# Designing a minibinder for a GFA family protein

The surface this binder covers is a patch of strands, their adjoining loops and a little helix on a GFA family protein from Cohaesibacter.

Target sequence: MKEDQRERLSGTCLCGAVAFGVSGTIAGFYLCHCHRCQKASGSAHGANLFIKDGAVDWLSGQEHVKSYQLPDSNNARSFCSCCGSPLPHFHEAIGQWQIPAGSLDTPITRAPDAQIFVASRPDWSEKRDTVRCFDALPE

Starting minibinder, 85 residues: MSEEERKVKNLAKVTMMIIGLEMNEETEKRYEKIMKEVYEELKPGQTVSVIFDKGVELYFRKKEDNTVEIFSKDGDEEILLAIVN

Structure prediction before any mutation:
């Protein structure tokens, strides 16, 4: 598979007010367990693709895209002001788009490149593979 | 790109992030060369350590599925930092 192949992806927020397209080259796909990613996701880790030499095309609802920058930090994120869902964010410092994996409607055909900041994992998430599974709501 | 080349590039990028280096093409190529040597030396089940500038020592352990764990040591304790696919 060619390393340089450009991707064409698309996604939406939860409420559907924002739709977007993405083009570019995947520079990385990471599961980040750091505390900031935990807070930003409300989960054990964030899951993000990083796109270089690319663009995000706001197909609809761009007026609902809001951003937050953590003061004195490179940590930033964008979200839908109507439903709170995470959305793509451009990081000027590295010249790349951060794409929340869960915001995509198109399949991601590659596995994450790495898990990072693993030492910050919450205890409750370390053994999730041993937790009982249900096809639907438990009953 | 070969599976080995992809893994070496992933290892280089993650190692640079752990150390706190700026991501640029020159530094990436330098770390790719280092990680190529590390990855080629590692056999499944083996661990290799590298001492970087400022005395930062990182340990690399290849698993049977060829994923690589990167960890540091605090006394006798291993601190898992990343799992590279």
């Amino acid at each position: 598979m060619k390393e340089d192949q450009r991707e064409r992806l698309s996604g939406t927020c939860l409420c559907g007010a924002v739709a977007f397209g993405v083009s570019g080259t995947i520079a990385g796909f990471y599961l980040c367990h750091c505390h900031r990613c935990q807070k930003a996701s409300g989960s054990a880790h964030g899951a993000n693709l990083f796109i270089k030499d690319g663009a995000v095309d706001w197909l609809s609802g761009q007026e609902h895209v809001k951003s937050y920058q953590l003061p004195d930090s490179n940590n930033a994120r964008s979200f839908c002001s109507c439903c709170g869902s995470p959305l793509p964010h451009f990081h000027e410092a590295i010249g790349q788009w951060q794409i929340p994996a869960g915001s995509l409607d198109t399949p991601i055909t590659r596995a994450p490149d790495a898990q990072i900041f693993v030492a910050s994992r919450p205890d409750w998430s370390e053994k999730r593979d041993t937790v009982r599974c249900f096809d639907a709501l438990p009953e | 790109m070969s599976e080995e080349e992809r893994k070496v590039k992933n290892l280089a990028k993650v190692t640079m992030m752990i150390i706190g280096l700026e991501m640029n093409e020159e530094t990436e190529k330098r770390y790719e060369k280092i990680m190529k040597e590390v990855y080629e030396e590692l056999k499944p089940g083996q661990t290799v350590s590298v001492i970087f500038d400022k005395g930062v020592e990182l340990y690399f352990r290849k698993k049977e599925d060829n994923t690589v764990e990167i960890f540091s040591k605090d006394g006798d304790e291993e601190i898992l930092l990343a799992i590279v696919n």

Nothing here is measured in a laboratory: every structure and binding outcome is a computational prediction.

At the start, the binder's fourth strand and final residue, L80 to N85, form backbone hydrogen bonds along the target stretch from P112 to A119. In the binder's first helix, N10, V14 and M17 rest against target D113, I116 and Y30, respectively. Each round mutates the binder and compares it with the reference, the best design so far.

## Round 1: V14I

Q: Does V14I damage predicted binding?

A: It does; binding suffers, and the reference stays. In the first helix, V14 rests against target I116, whereas isoleucine meets target Y30 and A114 instead. Binder V84 also loses contact with target A114, so the extra carbon may disturb how helix and strand share this surface.

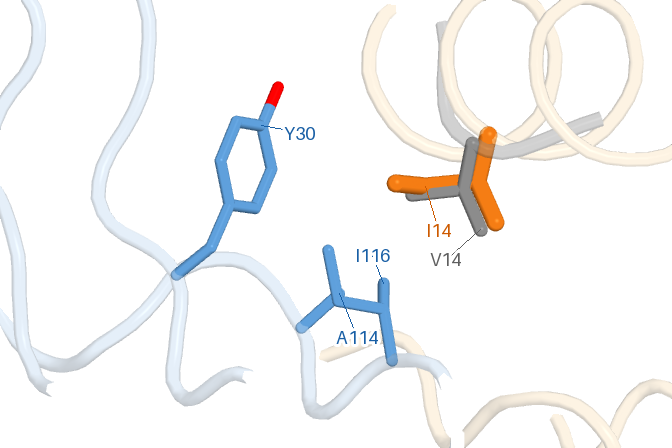
V14I is shown with the old side chain gray, the new one orange, and target Y30, A114 and I116 blue. Here and below, any dashes link polar atoms that lie close in one sampled model; the text follows the consensus of the predictions, so the two can differ.

## Round 2: V84P

Q: Does V84P raise, lower or preserve modelled binding?

A: It lowers it sharply, so valine stays. V84 lies in the fourth strand against target A114, and the proline variant cannot be placed reliably. Proline lacks an amide hydrogen and restricts the backbone, which probably distorts the strand that pairs with the target.

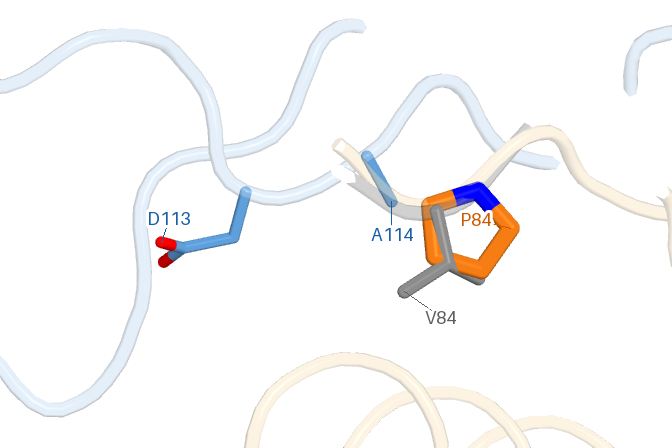
V84P is shown beside target D113 and A114.

## Round 3: A82Y

Q: Would A82Y be a step backward for this binder?

A: Yes, predicted binding worsens greatly, and the mutation is dropped. A82, in the fourth strand, sets its methyl group against target I116. With tyrosine, no dependable complex emerges, plausibly because the ring needs more room than this site offers.

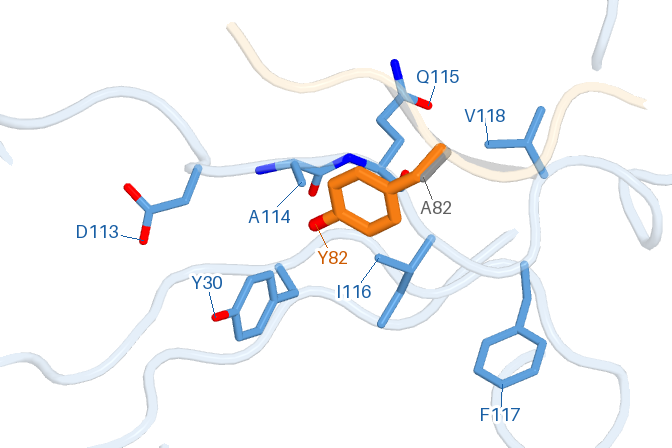
A82Y is overlaid on the earlier design's pose, with target Y30 and D113 through V118.

## Round 4: N85Y

Q: Is N85Y something I'd regret ordering, binding-wise?

A: No, it improves predicted binding and becomes the reference. The terminal asparagine touches target D113, shares a backbone hydrogen bond with it, and bonds to the backbone of target P112. Tyrosine gives up the P112 bond but adds contact with target A114 and a hydrogen bond to target Q115. Its broad ring and polar tip seem to suit this partly polar surface, even though binder V84 loses touch with target A114.

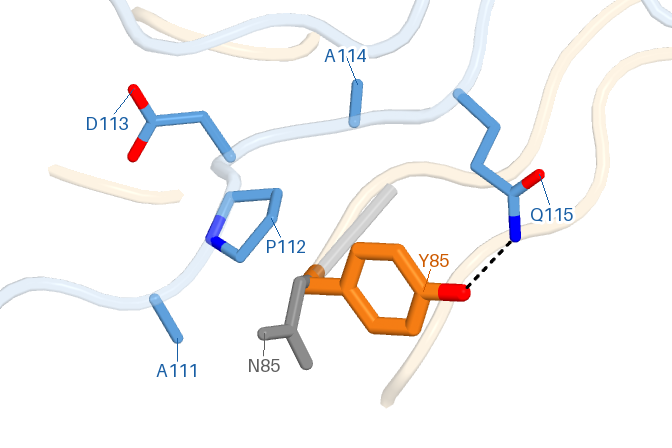
N85Y is shown along target A111 through Q115.

## Round 5: N10I and V14S

Q: Do N10I and V14S together harm computed binding?

A: They don't; binding improves, and both enter the reference. In the first helix, I10 keeps asparagine's contact with target D113 and adds target Y30, a natural partner for a hydrophobic side chain. S14 gives up valine's packing against target I116, only grazing that area. Elsewhere, binder M17 reaches target F117, and binder R6 gains a salt bridge to target D113 while nearing the like-charged target R110. Isoleucine looks the likelier contributor, but the pair does not isolate it.

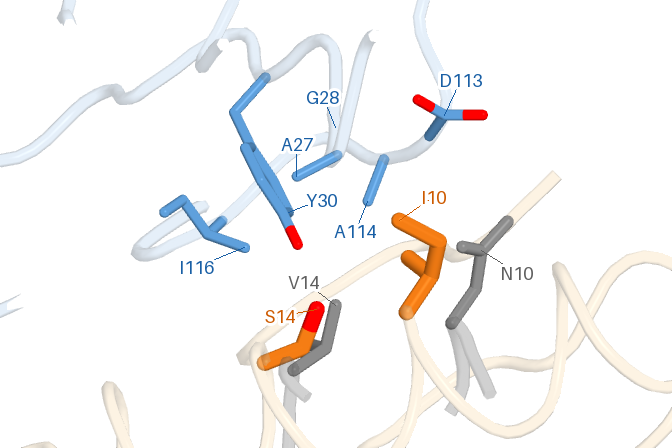
N10I and V14S are shown with target Y30, D113, A114 and I116.

## Round 6: G20E and M23Y

Q: Do G20E and M23Y raise, lower or preserve predicted binding?

A: They lower it severely, and neither is kept. Both lie in a binder loop, where G20 has no lasting target contact and M23 leans on target I94. The variant's placement is uncertain. Lost glycine flexibility or added aromatic bulk could be responsible.

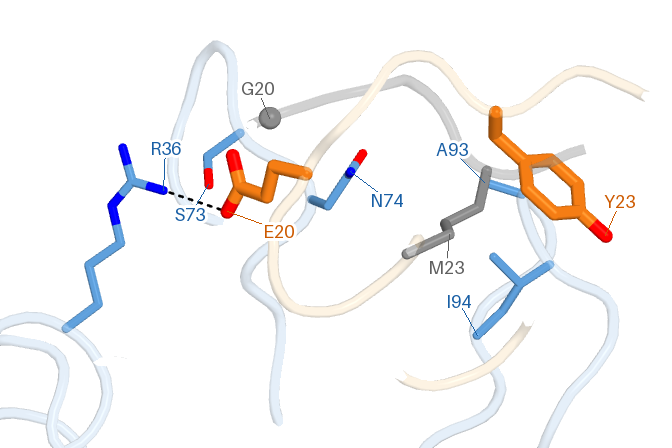
G20E and M23Y are shown with target R36, S73, N74, A93 and I94.

## Round 7: K13F and I83F

Q: Would K13F with I83F set this binder back?

A: Yes, modelled binding is far worse, and the reference stands. K13, in the first helix, only brushes target Y30 and Q96, while I83, in the fourth strand, pairs its backbone with target Q115. With two phenylalanines there is no trustworthy bound arrangement, so the contacts cannot say which ring is at fault.

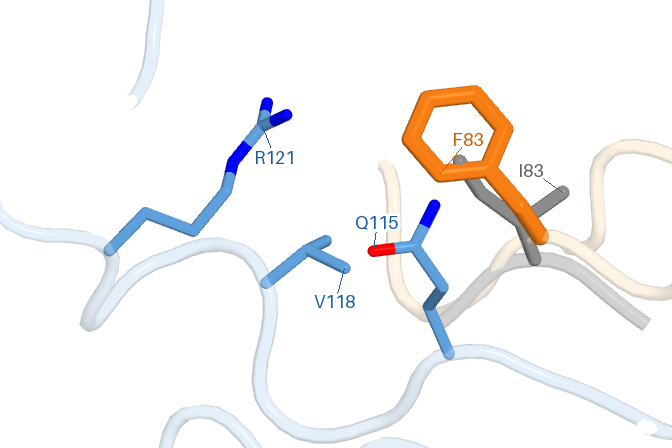
I83F is shown near target Q115, V118 and R121.

## Round 8: E4Q and M23Y

Q: Would I regret ordering E4Q with M23Y?

A: Probably; predicted binding gets much worse, and both are discarded. E4, in the first helix, has no consistent target partner, while M23 touches target I94. Again the complex cannot be modelled with confidence. M23Y is shared with round 6, which casts suspicion on a ring in this loop, though it is not tested alone.

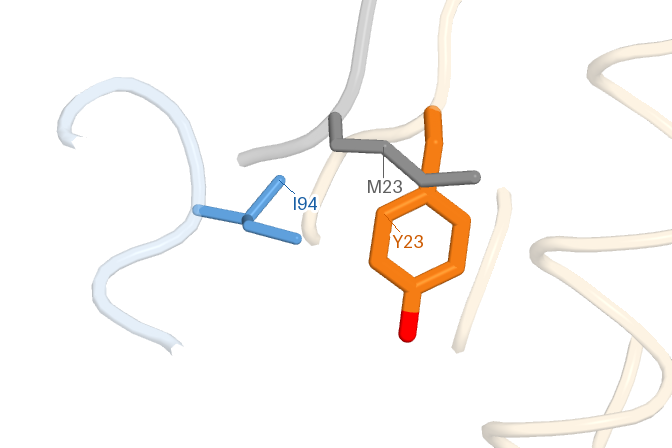
M23Y is overlaid on the earlier design's pose beside target I94.

## Round 9: S14V and M23D

Q: Do S14V and M23D damage modelled binding?

A: They don't; binding improves, making this the new reference. Valine restores the helix's packing against target I116, which serine only skims. In the loop, D23 touches target I94 as methionine does. The recovered hydrophobic contact is a plausible cause, but aspartate's share cannot be separated from it.

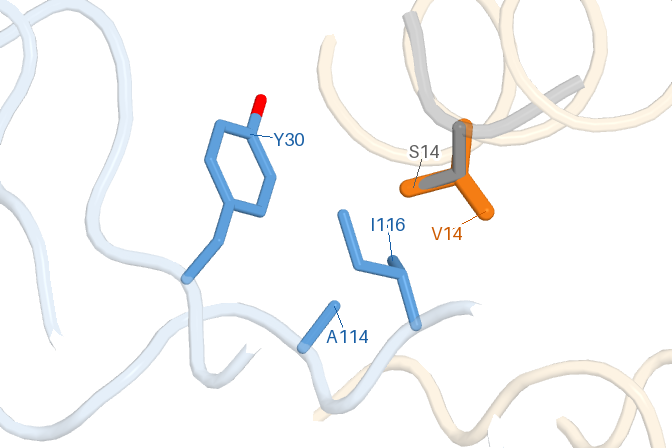
S14V is shown with target Y30, A114 and I116.

## Round 10: R6K and Y85N

Q: Does predicted binding rise, fall or hold with R6K and Y85N?

A: It falls steeply, so the reference is unchanged. In the first helix, lysine loses arginine's salt bridge to target D113 and finds no steady partner. At the terminus, asparagine regains the bond to target P112 but loses tyrosine's packing along target D113 to Q115 and its hydrogen bond to Q115. Binder V84 recovers contact with target A114, while binder K13 approaches the like-charged target K52. Loosening both holds around target D113 may explain the size of the drop.

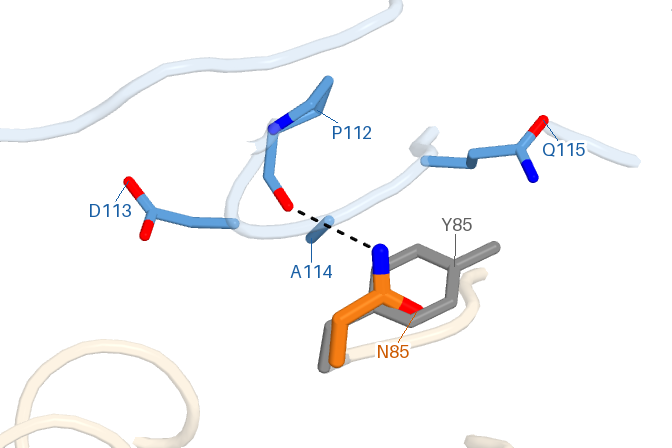
Y85N is shown along target P112 through Q115.

## Round 11: A82T and Y85M

Q: Would A82T with Y85M be a step backward?

A: Yes, a long one for computed binding, and neither is retained. The reference has A82 against target I116 and Y85 across target D113 to Q115; the variant has no reliable docked position. Branched threonine may crowd the strand's contact, and methionine lacks tyrosine's ring and hydroxyl.

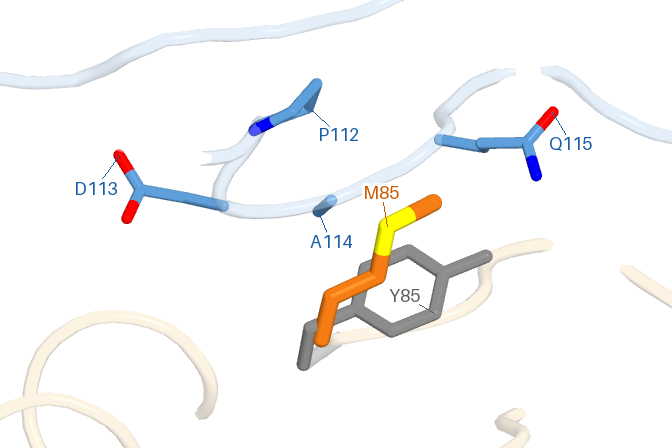
Y85M is shown beside target P112 through Q115.

## Round 12: Y85E

Q: Is Y85E a mutation I'd regret ordering?

A: Probably; predicted binding gets far worse, so tyrosine stays. Glutamate keeps the terminal backbone bond and packing with target D113 but loses target A114 and Q115. It also brings negative charge near that aspartate. This single mutation suggests that the side chain matters greatly here, beyond backbone pairing.

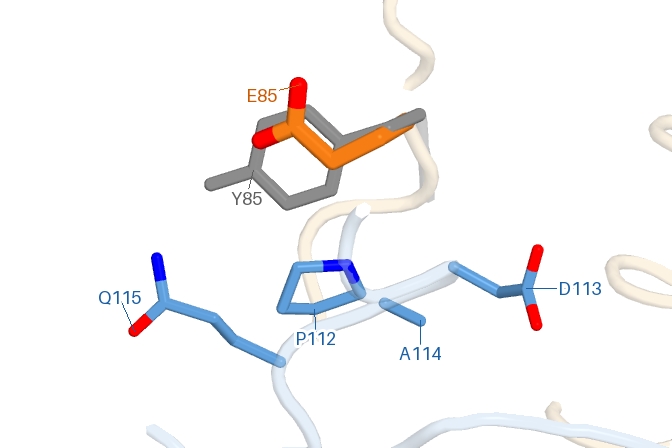
Y85E is shown with target P112 through Q115.

## Round 13: R6K and I10T

Q: Do R6K and I10T hurt predicted binding?

A: They do; binding suffers, and both helix mutations are dropped. Lysine loses the salt bridge to target D113 yet stays near the positive target R110. The smaller, more polar threonine still touches target D113 but loses isoleucine's contact with target Y30. Either loss could account for the decline.

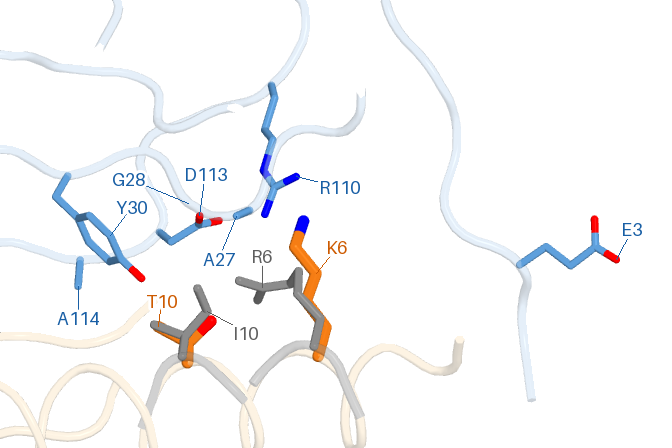
R6K and I10T are shown with target Y30, R110 and D113.

## Round 14: I10F

Q: Does I10F raise, lower or preserve computed binding?

A: It lowers it, and isoleucine remains. From the first helix, phenylalanine keeps target Y30 and D113 and adds target A27 and G28, while binder R6 is no longer close to target R110. These changes look favorable, so the contacts do not explain the result.

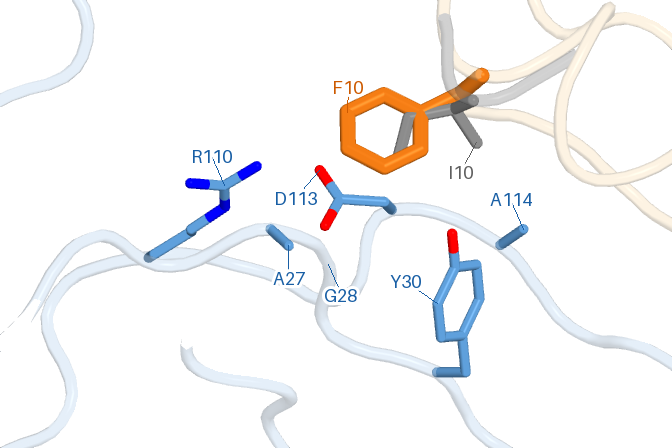
I10F is shown among target A27, G28, Y30, R110 and D113.

## Round 15: S2K

Q: Would S2K be a step backward for this binder?

A: No, in predicted binding it is more like standing still, and the reference keeps serine. In the binder's opening loop, S2 grazes target E3, and lysine lies more fully against it. Despite the opposite charges, no salt bridge appears, perhaps because this end is mobile.

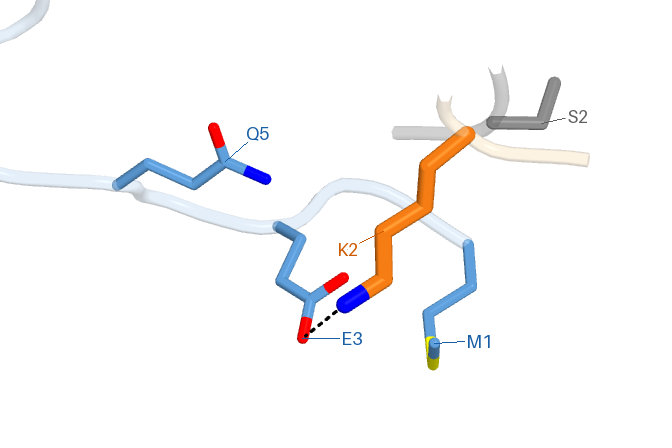
S2K is shown near target M1, E3 and Q5.

## Round 16: F52L and Y85N

Q: Binding-wise, would I regret ordering F52L with Y85N?

A: Probably; modelled binding gets worse, and the reference holds. Position 52, in the binder's first strand, makes no sustained target contact with either side chain. N85 again trades tyrosine's packing and bond to target Q115 for a bond to target P112, as binder V84 returns to target A114. That reverses round 4 and likely explains the loss, though F52L could affect the fold.

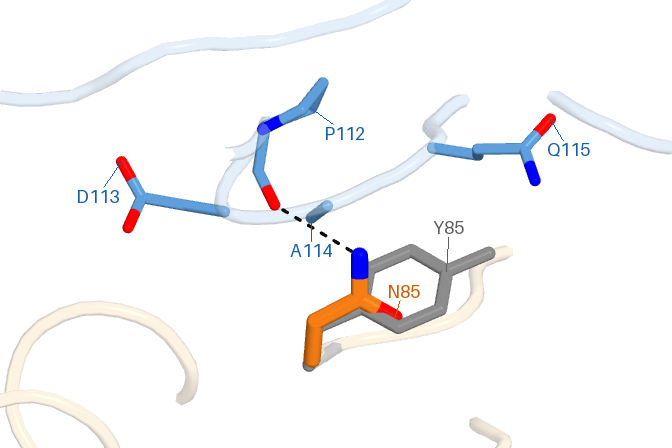
Y85N is shown next to target P112 through Q115.

## Round 17: I10L and A82S

Q: Do I10L and A82S damage predicted binding?

A: They do; binding suffers badly, and neither is adopted. In the reference, the helix's I10 meets target Y30 and D113, and the strand's A82 meets target I116. The variant finds no convincing placement. Leucine's different branching or serine's hydroxyl beside a hydrophobic partner might spoil the fit.

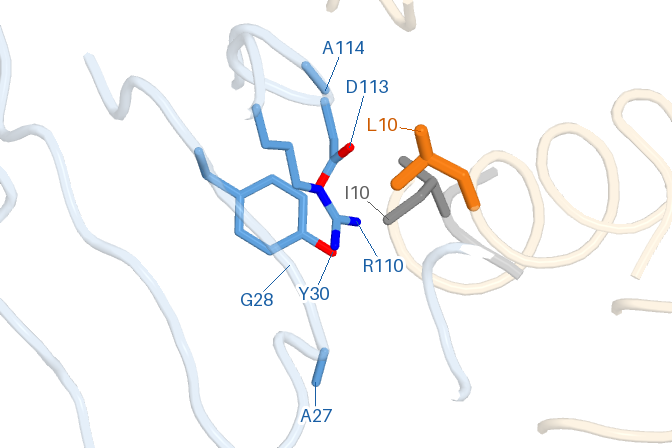
I10L is shown with target A27, G28, Y30 and D113.

## What this target wants from a binder

The best design is the reference from round 9, with far better predicted binding than the start and a confidently modelled interface. It carries N10I, M23D and N85Y, with V14 restored.

Final sequence: MSEEERKVKILAKVTMMIIGLEDNEETEKRYEKIMKEVYEELKPGQTVSVIFDKGVELYFRKKEDNTVEIFSKDGDEEILLAIVY

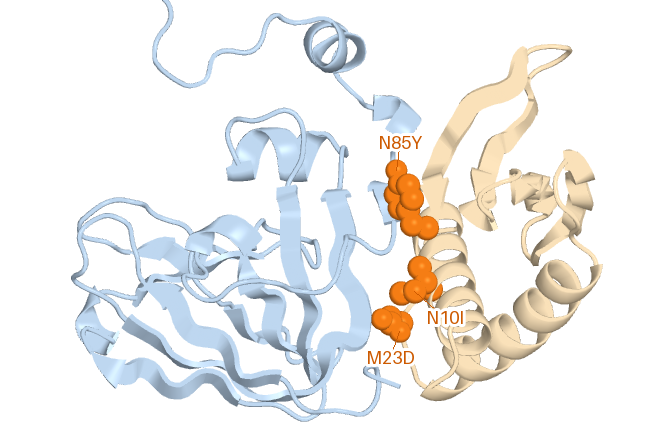
The final complex shows the target in pale blue and the binder in pale orange, with side chains that differ from the start as orange spheres.

The predictions favor a binder whose residues 80 to 85 pair backbones with target D113 to A119. Position 82 does best as a small, nonpolar alanine against target I116. Position 85 does best as tyrosine, lying across target D113 to Q115 and hydrogen bonding to Q115.

On the binder's first helix, they favor hydrophobic side chains of particular shapes: I10 against target Y30, V14 against target I116, and M17, never varied, against target Y30 and F117. Binder R6 supplies a salt bridge to target D113 that lysine does not reproduce. Binder D23 is accepted beside target I94, though its own benefit is unresolved.

In the binder, the predictions argue against proline at 84, tyrosine at 82, glutamate at 85, and extra bulk at 10 or 14. Paired mutations also cast doubt on tyrosine at 23, serine or threonine at 82, and phenylalanines at 13 and 83. On this surface, fit appears to count for more than simply touching more of the target.